# Nanobody design review: a Flavonifractor PH domain-containing protein

The target was a PH domain-containing protein from Flavonifractor.

Target sequence: MAEAFRPLRTAQDMYDYCKTFQMGTGTFKSWSVKHLSVIEDEVKPNEYILTVFIGICNGFNSAYAITSERIIIAQKNLIGSKVRSISLKFINDISLRKDLLHGYIQVDTMKEQFTVSVLRNCADNIYECIHTALKMAEELSSTKNQTIAAPSAADEIAKFKQLLDNGAITQDEFDAKKRQLLGI

Starting nanobody, numbered sequentially rather than by an antibody scheme: QVQLVESGGGPVEAGGSLRLSCAASGRTSRVFNLAWFRQAPGKEREFLSVLNVSGSSASIADSVKGRFTMSRDPAKITVYLQMNGLKPEDTAVYYCAAYRLVLDRYGNIVQGFVDWGQGTQVTVSS

The predicted pose of the binder on its target:
Amino acid sequence: MAEAFRPLRTAQDMYDYCKTFQMGTGTFKSWSVKHLSVIEDEVKPNEYILTVFIGICNGFNSAYAITSERIIIAQKNLIGSKVRSISLKFINDISLRKDLLHGYIQVDTMKEQFTVSVLRNCADNIYECIHTALKMAEELSSTKNQTIAAPSAADEIAKFKQLLDNGAITQDEFDAKKRQLLGI
Amino acid sequence: QVQLVESGGGPVEAGGSLRLSCAASGRTSRVFNLAWFRQAPGKEREFLSVLNVSGSSASIADSVKGRFTMSRDPAKITVYLQMNGLKPEDTAVYYCAAYRLVLDRYGNIVQGFVDWGQGTQVTVSS
């Protein structure tokens, strides 16, 4: 679909995601893109951003990403940037408390405990997205462990079929490889 | 695999109301968000609204704000689009979509509105 959202990778992708899904403190300011650019620079090539939001901790506006491996906390200010991360395996608990105006996402890890303030109307969505992302990260870890087995001829043919469908190879190339894998 | 089925479309007079439903089934635990889109004849697909799985909040496109409301049955993965004050320009096929991230059988990441229903036609007469 032409209007489908792209995978979360660039600062602009994350910004558009946060606006669309209301992942933050309300109105999203242009400076939020600068926080997100720190996340973009920090994420590794084989690491996937599962969800992202903007929030306030100890009076500082920051970007928070749940990736396939960690929580990344990133901030850009006028003179530089700060980034830190916490491996998902160190998370003890993530909980939500709300008052009239705000949601407070309380993050408890083996290394630190902190609380992120977000807009009350965004809080339930952010909380659910965090837990969905943690579940997906666990599934991604399990899937990688299971892909160590050597691929069968059928699996290799399916890979080349996807390349054909994507236009990366021609029908003749696919047919030749298929014959090779099947021994005919 | 998430299956989405829309219902509730049909003909309606201008100024009228319709309520669309979208039932989700399958591996819904991997769905981050459910959304409504529409596509009018000869136009690109237009985002209308998105709701989280909990149903606690919705984002509504400016073009329909004040007229359309998205909601959810709290007991199940069913979302609704309540459409009031319908106009002829609202005539379109309305789609439900699920936002998710998956690792396909080849190790490729697919992220975004991956699953789509077949759509339900809404036709608003003058």

All structures and outcomes here were computed, with each effect judged by comparing predicted interfaces rather than by measurement.

## Round 1: S57A

The binder with S57A was a stronger predicted hit than its parent, the starting design. In CDR2, S57 had only grazed target Q22 and N121, and alanine made no steady contact. The hydroxyl appeared dispensable, but the contacts did not explain the gain. The replacement was kept.

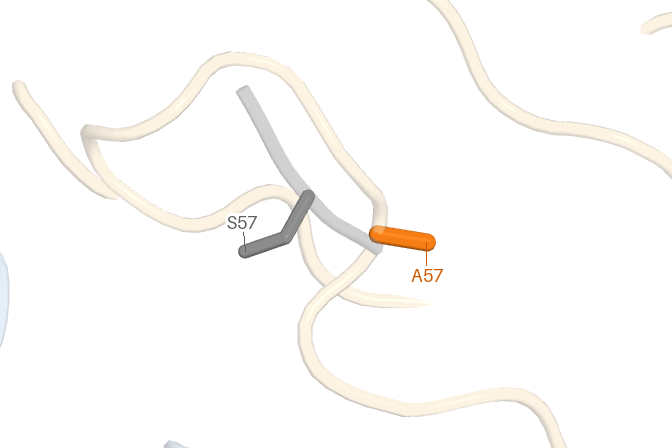
S57A, with the old binder laid onto the new pose, the old side chain gray and the new one orange; target residues, blue in close-ups, are too distant to be drawn here. These views use one predicted model apiece and draw its polar contacts as dashes; the text follows the consensus of the predictions, so the two can differ.

## Round 2: S54R

Under S54R, the predicted affinity moved upward. This CDR2 position traded a faint contact with target N121 for an equally faint one with E128. A positive side chain near that glutamate may have been electrostatically favorable, although no salt bridge appeared. R54 was carried forward.

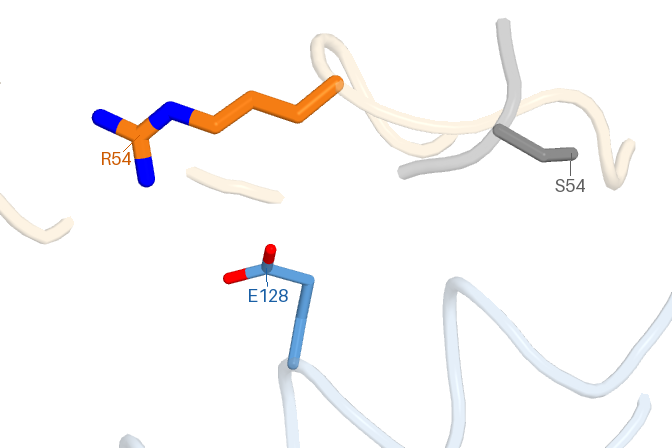
S54R beside target E128, with the old binder laid onto the new pose.

## Round 3: N33F

Versus the parent, N33F was predicted to bind far better. In CDR1, N33 had packed against target F21, whereas phenylalanine reached Y17, F21 and C129. The ring probably suited this aromatic, largely nonpolar patch better than a small polar amide did.

The pose also shifted. Binder F32 gained target C129 and A133, and binder R30 gained M136. Binder N52 lost its hydrogen bond to target N125, while binder F47 and L103 left target T20 and M136, respectively. This variant became the parent.

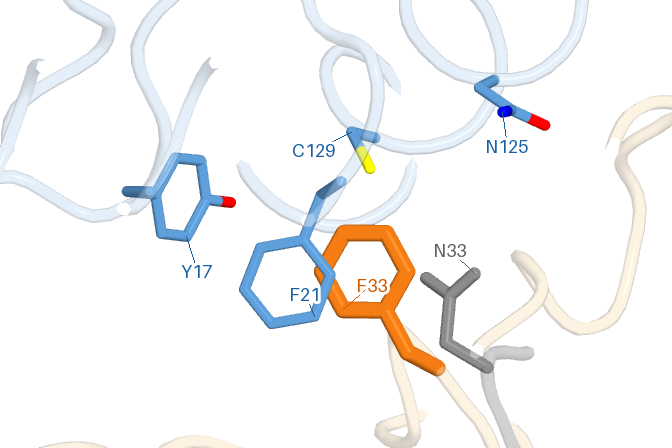
N33F among target Y17, F21, N125 and C129.

## Round 4: V114P

The binder with V114P was a weaker predicted hit than the parent. Both side chains at this CDR3 position packed against target F5. Binder V102 gained F5 and binder Q111 gained a hydrogen bond to the target L50 backbone, but binder F113 lost target F21. Proline's constrained backbone may have moved its aromatic neighbor out of place. V114 stayed.

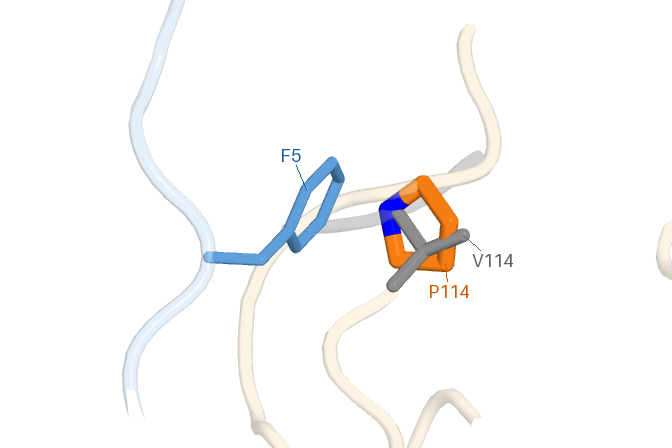
V114P next to target F5.

## Round 5: Q111H

Under Q111H, the modelled affinity moved downward. In CDR3, Q111 had packed on target L8, formed a backbone-to-backbone hydrogen bond with R6 and hydrogen-bonded to the I49 backbone. Histidine kept all of these and added packing and a hydrogen bond at target L50, while binder F37 gained target A2.

The added contacts did not explain the decline, though a rigid ring may have fitted these backbone groups less comfortably than a flexible amide. Q111 was retained.

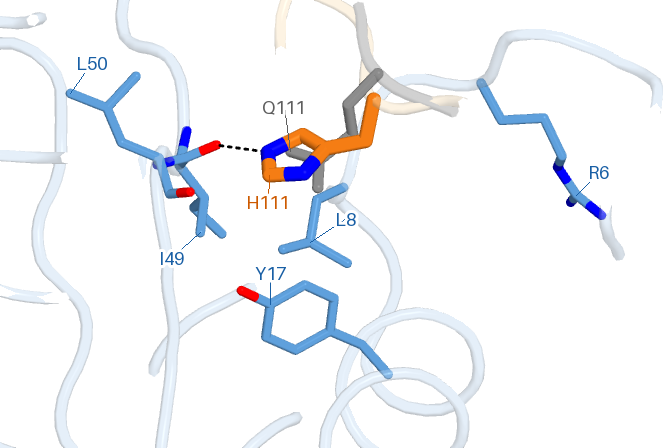
Q111H with target R6, L8, Y17, I49 and L50.

## Round 6: A58V

Versus the parent, A58V was expected to bind about equally well. In CDR2, A58 had brushed target Q22. With valine, the position formed a backbone hydrogen bond to Q22, and binder A57 packed against the same residue. That bond needed no particular side chain, and the extra bulk brought no evident benefit. The parent was unchanged.

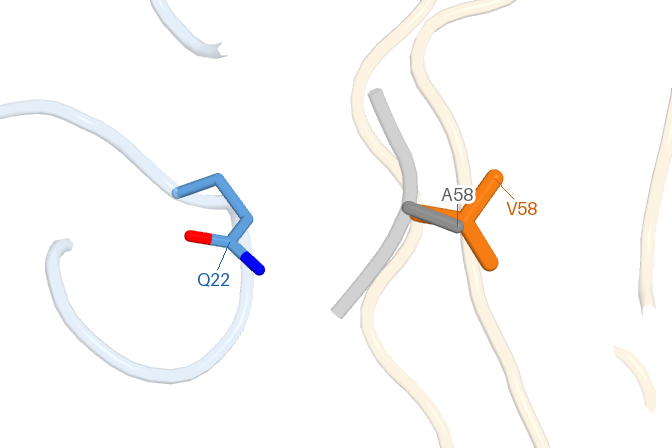
A58V beside target Q22.

## Round 7: R30I + R105S + F113Y

The binder with R30I + R105S + F113Y was a stronger predicted hit than the parent. In CDR1, I30 preserved arginine's packing on target M136 but gave up its salt bridge to E139. Binder R27 took over that bridge, binder S29 gained target K135, and binder F32 lost M136. In CDR3, neither residue at 105 held a steady contact, and Y113 only skimmed target F5 and F21, where F113 had packed on F21.

Isoleucine beside methionine, with the charge supplied from nearby, was a plausible fit to this target helix. No replacement was tested alone, however, so none could be credited. All three were carried forward.

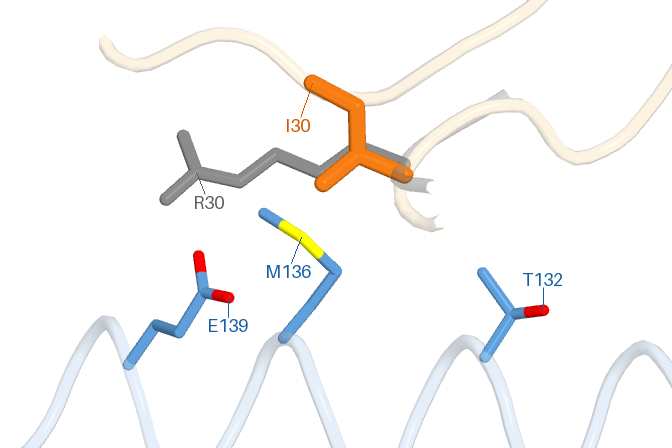
R30I with target T132, M136 and E139.

## Round 8: A57G

Under A57G, the predicted affinity barely moved. In the parent, A57 now made a backbone hydrogen bond to target N125, while glycine only grazed Q22 and N125. Neither that bond nor the methyl group seemed essential to this part of CDR2. A57 remained.

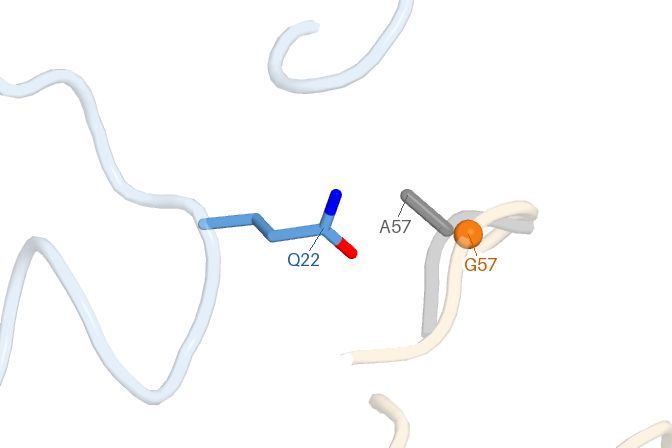
A57G near target Q22, with the old binder laid onto the new pose.

## Round 9: V31T + F32I + F33L

Versus the parent, V31T + F32I + F33L was predicted to bind far worse. The variant could not be placed reliably on the target, so its contacts were unknown. In the parent's CDR1, V31 had only brushed target T132, but F32 had packed on C129, T132 and A133, and F33 on Y17, F21 and C129. Removing both rings may have stripped out a central anchor, although the three effects could not be separated. The set was discarded.

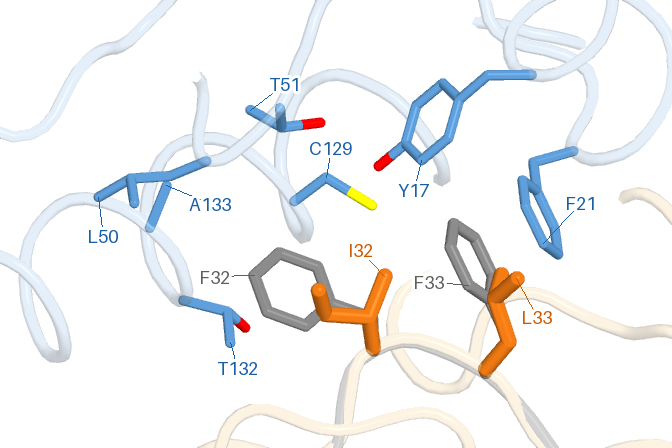
F32I + F33L, with the variant laid onto the parent's pose, among target Y17, F21, L50, T51, C129, T132 and A133.

## Round 10: I109V

The binder with I109V was a predicted hit comparable to the parent. In CDR3, I109 had packed on target Y48, L50 and L140, and the shorter valine kept Y48 and L140. Binder V102 gained target F5, while binder R27 came near the like-charged target K135. Reaching L50 from position 109 appeared optional. The parent kept I109.

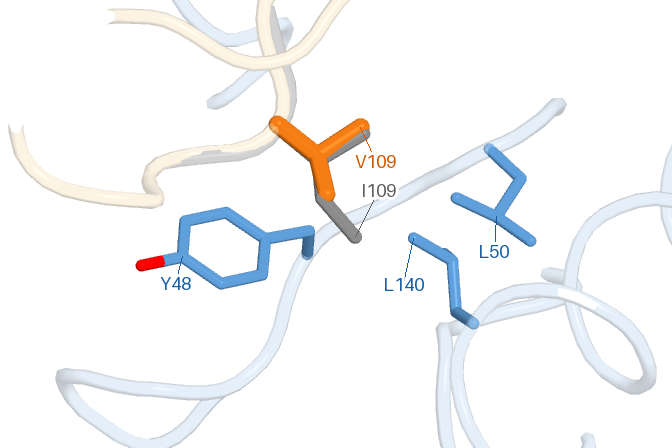
I109V with target Y48, L50 and L140, the old binder laid onto the new pose.

## Round 11: F32L

Under F32L, the computed affinity moved downward. Leucine held target C129 and T132 but lost A133. Its CDR1 neighbors also loosened: binder S29, I30 and F33 lost target K135, M136 and Y17, respectively, although binder L103 gained target L140. The broad phenylalanine ring probably both covered the target helix and helped seat the surrounding loop. F32 stayed.

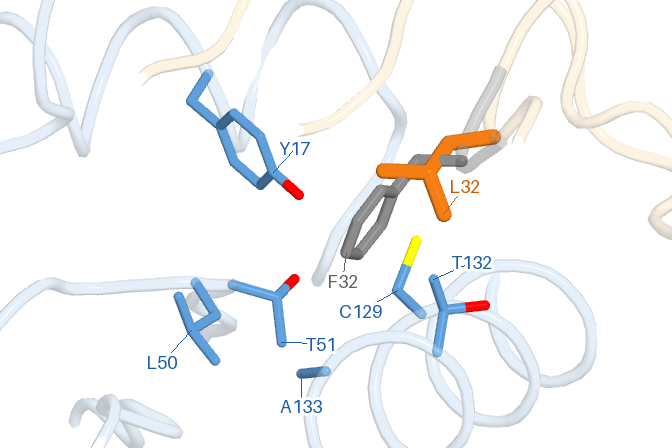
F32L among target Y17, L50, T51, C129, T132 and A133.

## Round 12: I109M

Versus the parent, I109M was predicted to bind far worse. Methionine packed on target Y48 and L140 and missed L50, but valine had done the same without penalty. The other losses were scattered: hydrogen bonds from binder S56 to target D124 and from binder Q111 to the target I49 backbone, and binder Y99's packing on target Y17.

Isoleucine and valine are both compact and β-branched, so a longer, more flexible chain may have disturbed how CDR3 sat. The replacement was dropped.

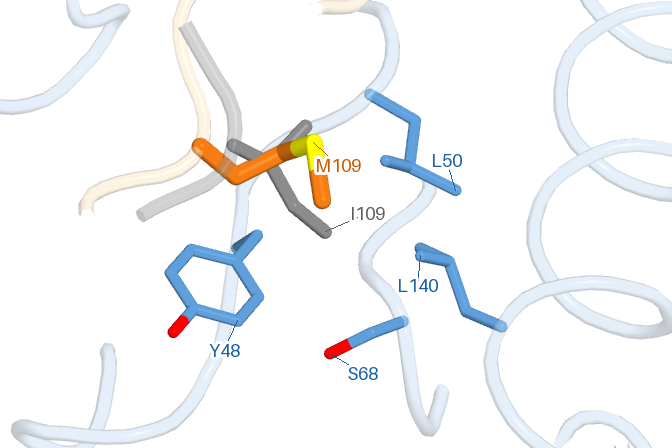
I109M with target Y48, L50, S68 and L140.

## Round 13: F32I

The binder with F32I was a weaker predicted hit than the parent. The pose shifted, leaving I32 on target E128 and T132, away from C129 and A133. Binder R27 lost its salt bridge to target E139, and binder S29 and I30 lost target K135 and M136. New contacts from binder F33 and N52 to target N125, and from binder I109 to M136, apparently did not compensate.

As with leucine, a smaller aliphatic group seemed a poor substitute for the ring. The decline was milder than in round 9, suggesting that V31T, F33L or both had added to that one. F32 was retained.

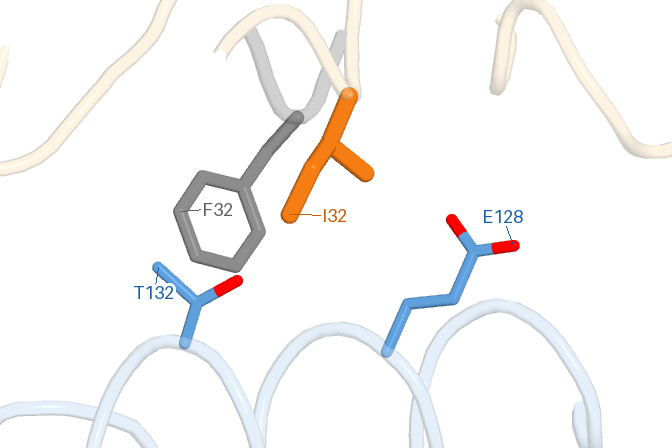
F32I beside target E128 and T132, with the old binder laid onto the new pose.

## Round 14: S56N + G112F + Y113T

Under S56N + G112F + Y113T, the predicted affinity moved sharply downward. In CDR2, S56 had hydrogen-bonded to target D124 and, through backbone, to N125, whereas N56 merely grazed E128. In CDR3, F112 packed on target P7 where glycine had brushed F5, and T113 lost tyrosine's faint contacts with F5 and F21.

The pose shifted, and binder R27, S29 and I30 all lost their hold on the target helix, despite new packing by binder F32, F37 and N52. Lost hydrogen bonds or added bulk at 112 could have been responsible, but neither was isolated. The parent stood.

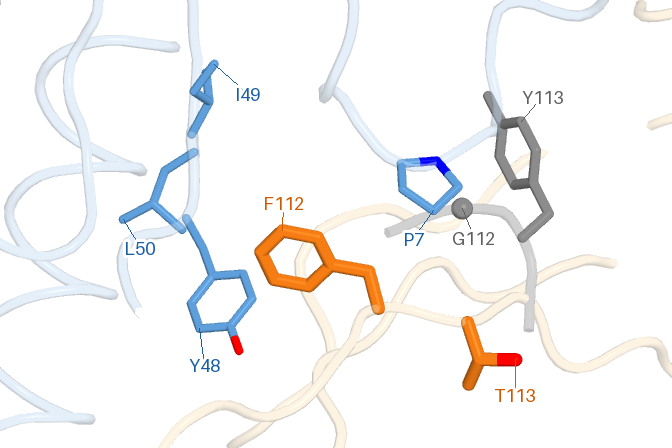
G112F + Y113T with target P7, Y48, I49 and L50, the old binder laid onto the new pose.

## Round 15: S29A

Versus the parent, S29A was expected to bind about equally well. Both residues at this CDR1 position packed against target K135, which suggested that the contact did not depend on the hydroxyl. S29 was left in place.

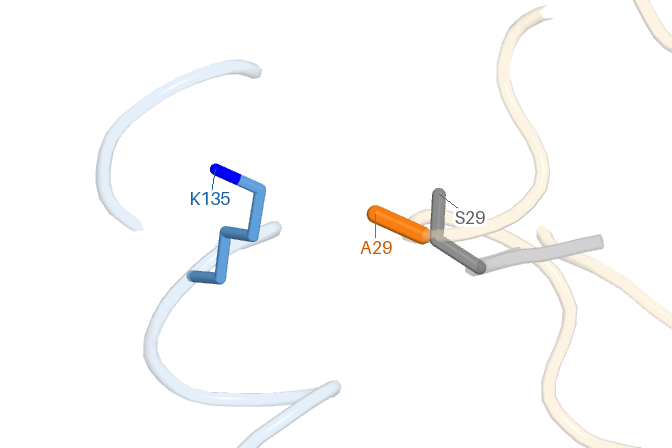
S29A next to target K135.

## The best design and what the predictions favored

The best design came from round 7 and carried R30I + N33F + S54R + S57A + R105S + F113Y. It was predicted to bind far better than the starting nanobody, with a confidently modelled interface.

Final sequence: QVQLVESGGGPVEAGGSLRLSCAASGRTSIVFFLAWFRQAPGKEREFLSVLNVRGSAASIADSVKGRFTMSRDPAKITVYLQMNGLKPEDTAVYYCAAYRLVLDSYGNIVQGYVDWGQGTQVTVSS

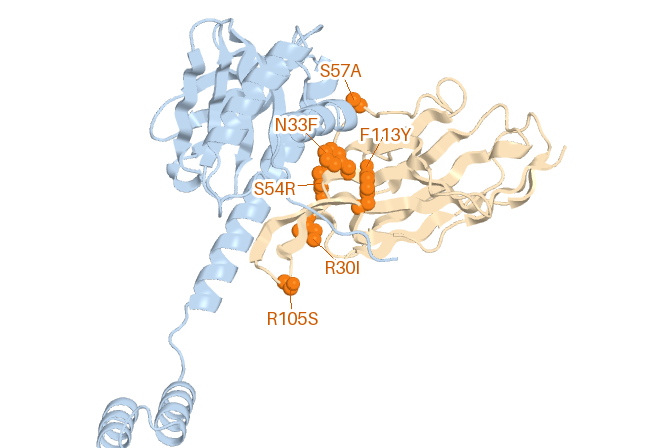
The whole final complex, with the target pale blue, the binder pale orange and side chains that differ from the start shown as orange spheres.

The predictions most clearly favored two aromatic residues in CDR1: F33 against target Y17, F21 and C129, and F32 against C129, T132 and A133. Beside them, binder I30 covered target M136 and binder R27 paired with E139, though neither was tested alone.

In CDR3, they favored a compact β-branched residue at 109 against target Y48 and L140, glutamine at 111 along the backbone of target R6 and I49, and valine at 114 on F5. Binder Y99, on target Y17 and F21, and L101, on target L50 and M136, added packing but were never varied.

CDR2 met a more polar surface, where the predictions favored arginine at 54 near target E128 and alanine or glycine at 57. Binder S56 and S59 supplied hydrogen bonds to target D124 and to T20 and Q22, respectively. Positions 29 and 58 tolerated the conservative replacements tried.

The predictions argued against leucine or isoleucine at 32, methionine at 109, histidine at 111 and proline at 114, and against the combinations from rounds 9 and 14. Added contacts alone were a poor guide to predicted affinity, so the better bet was to preserve the aromatic pair and the seating of the loops around it.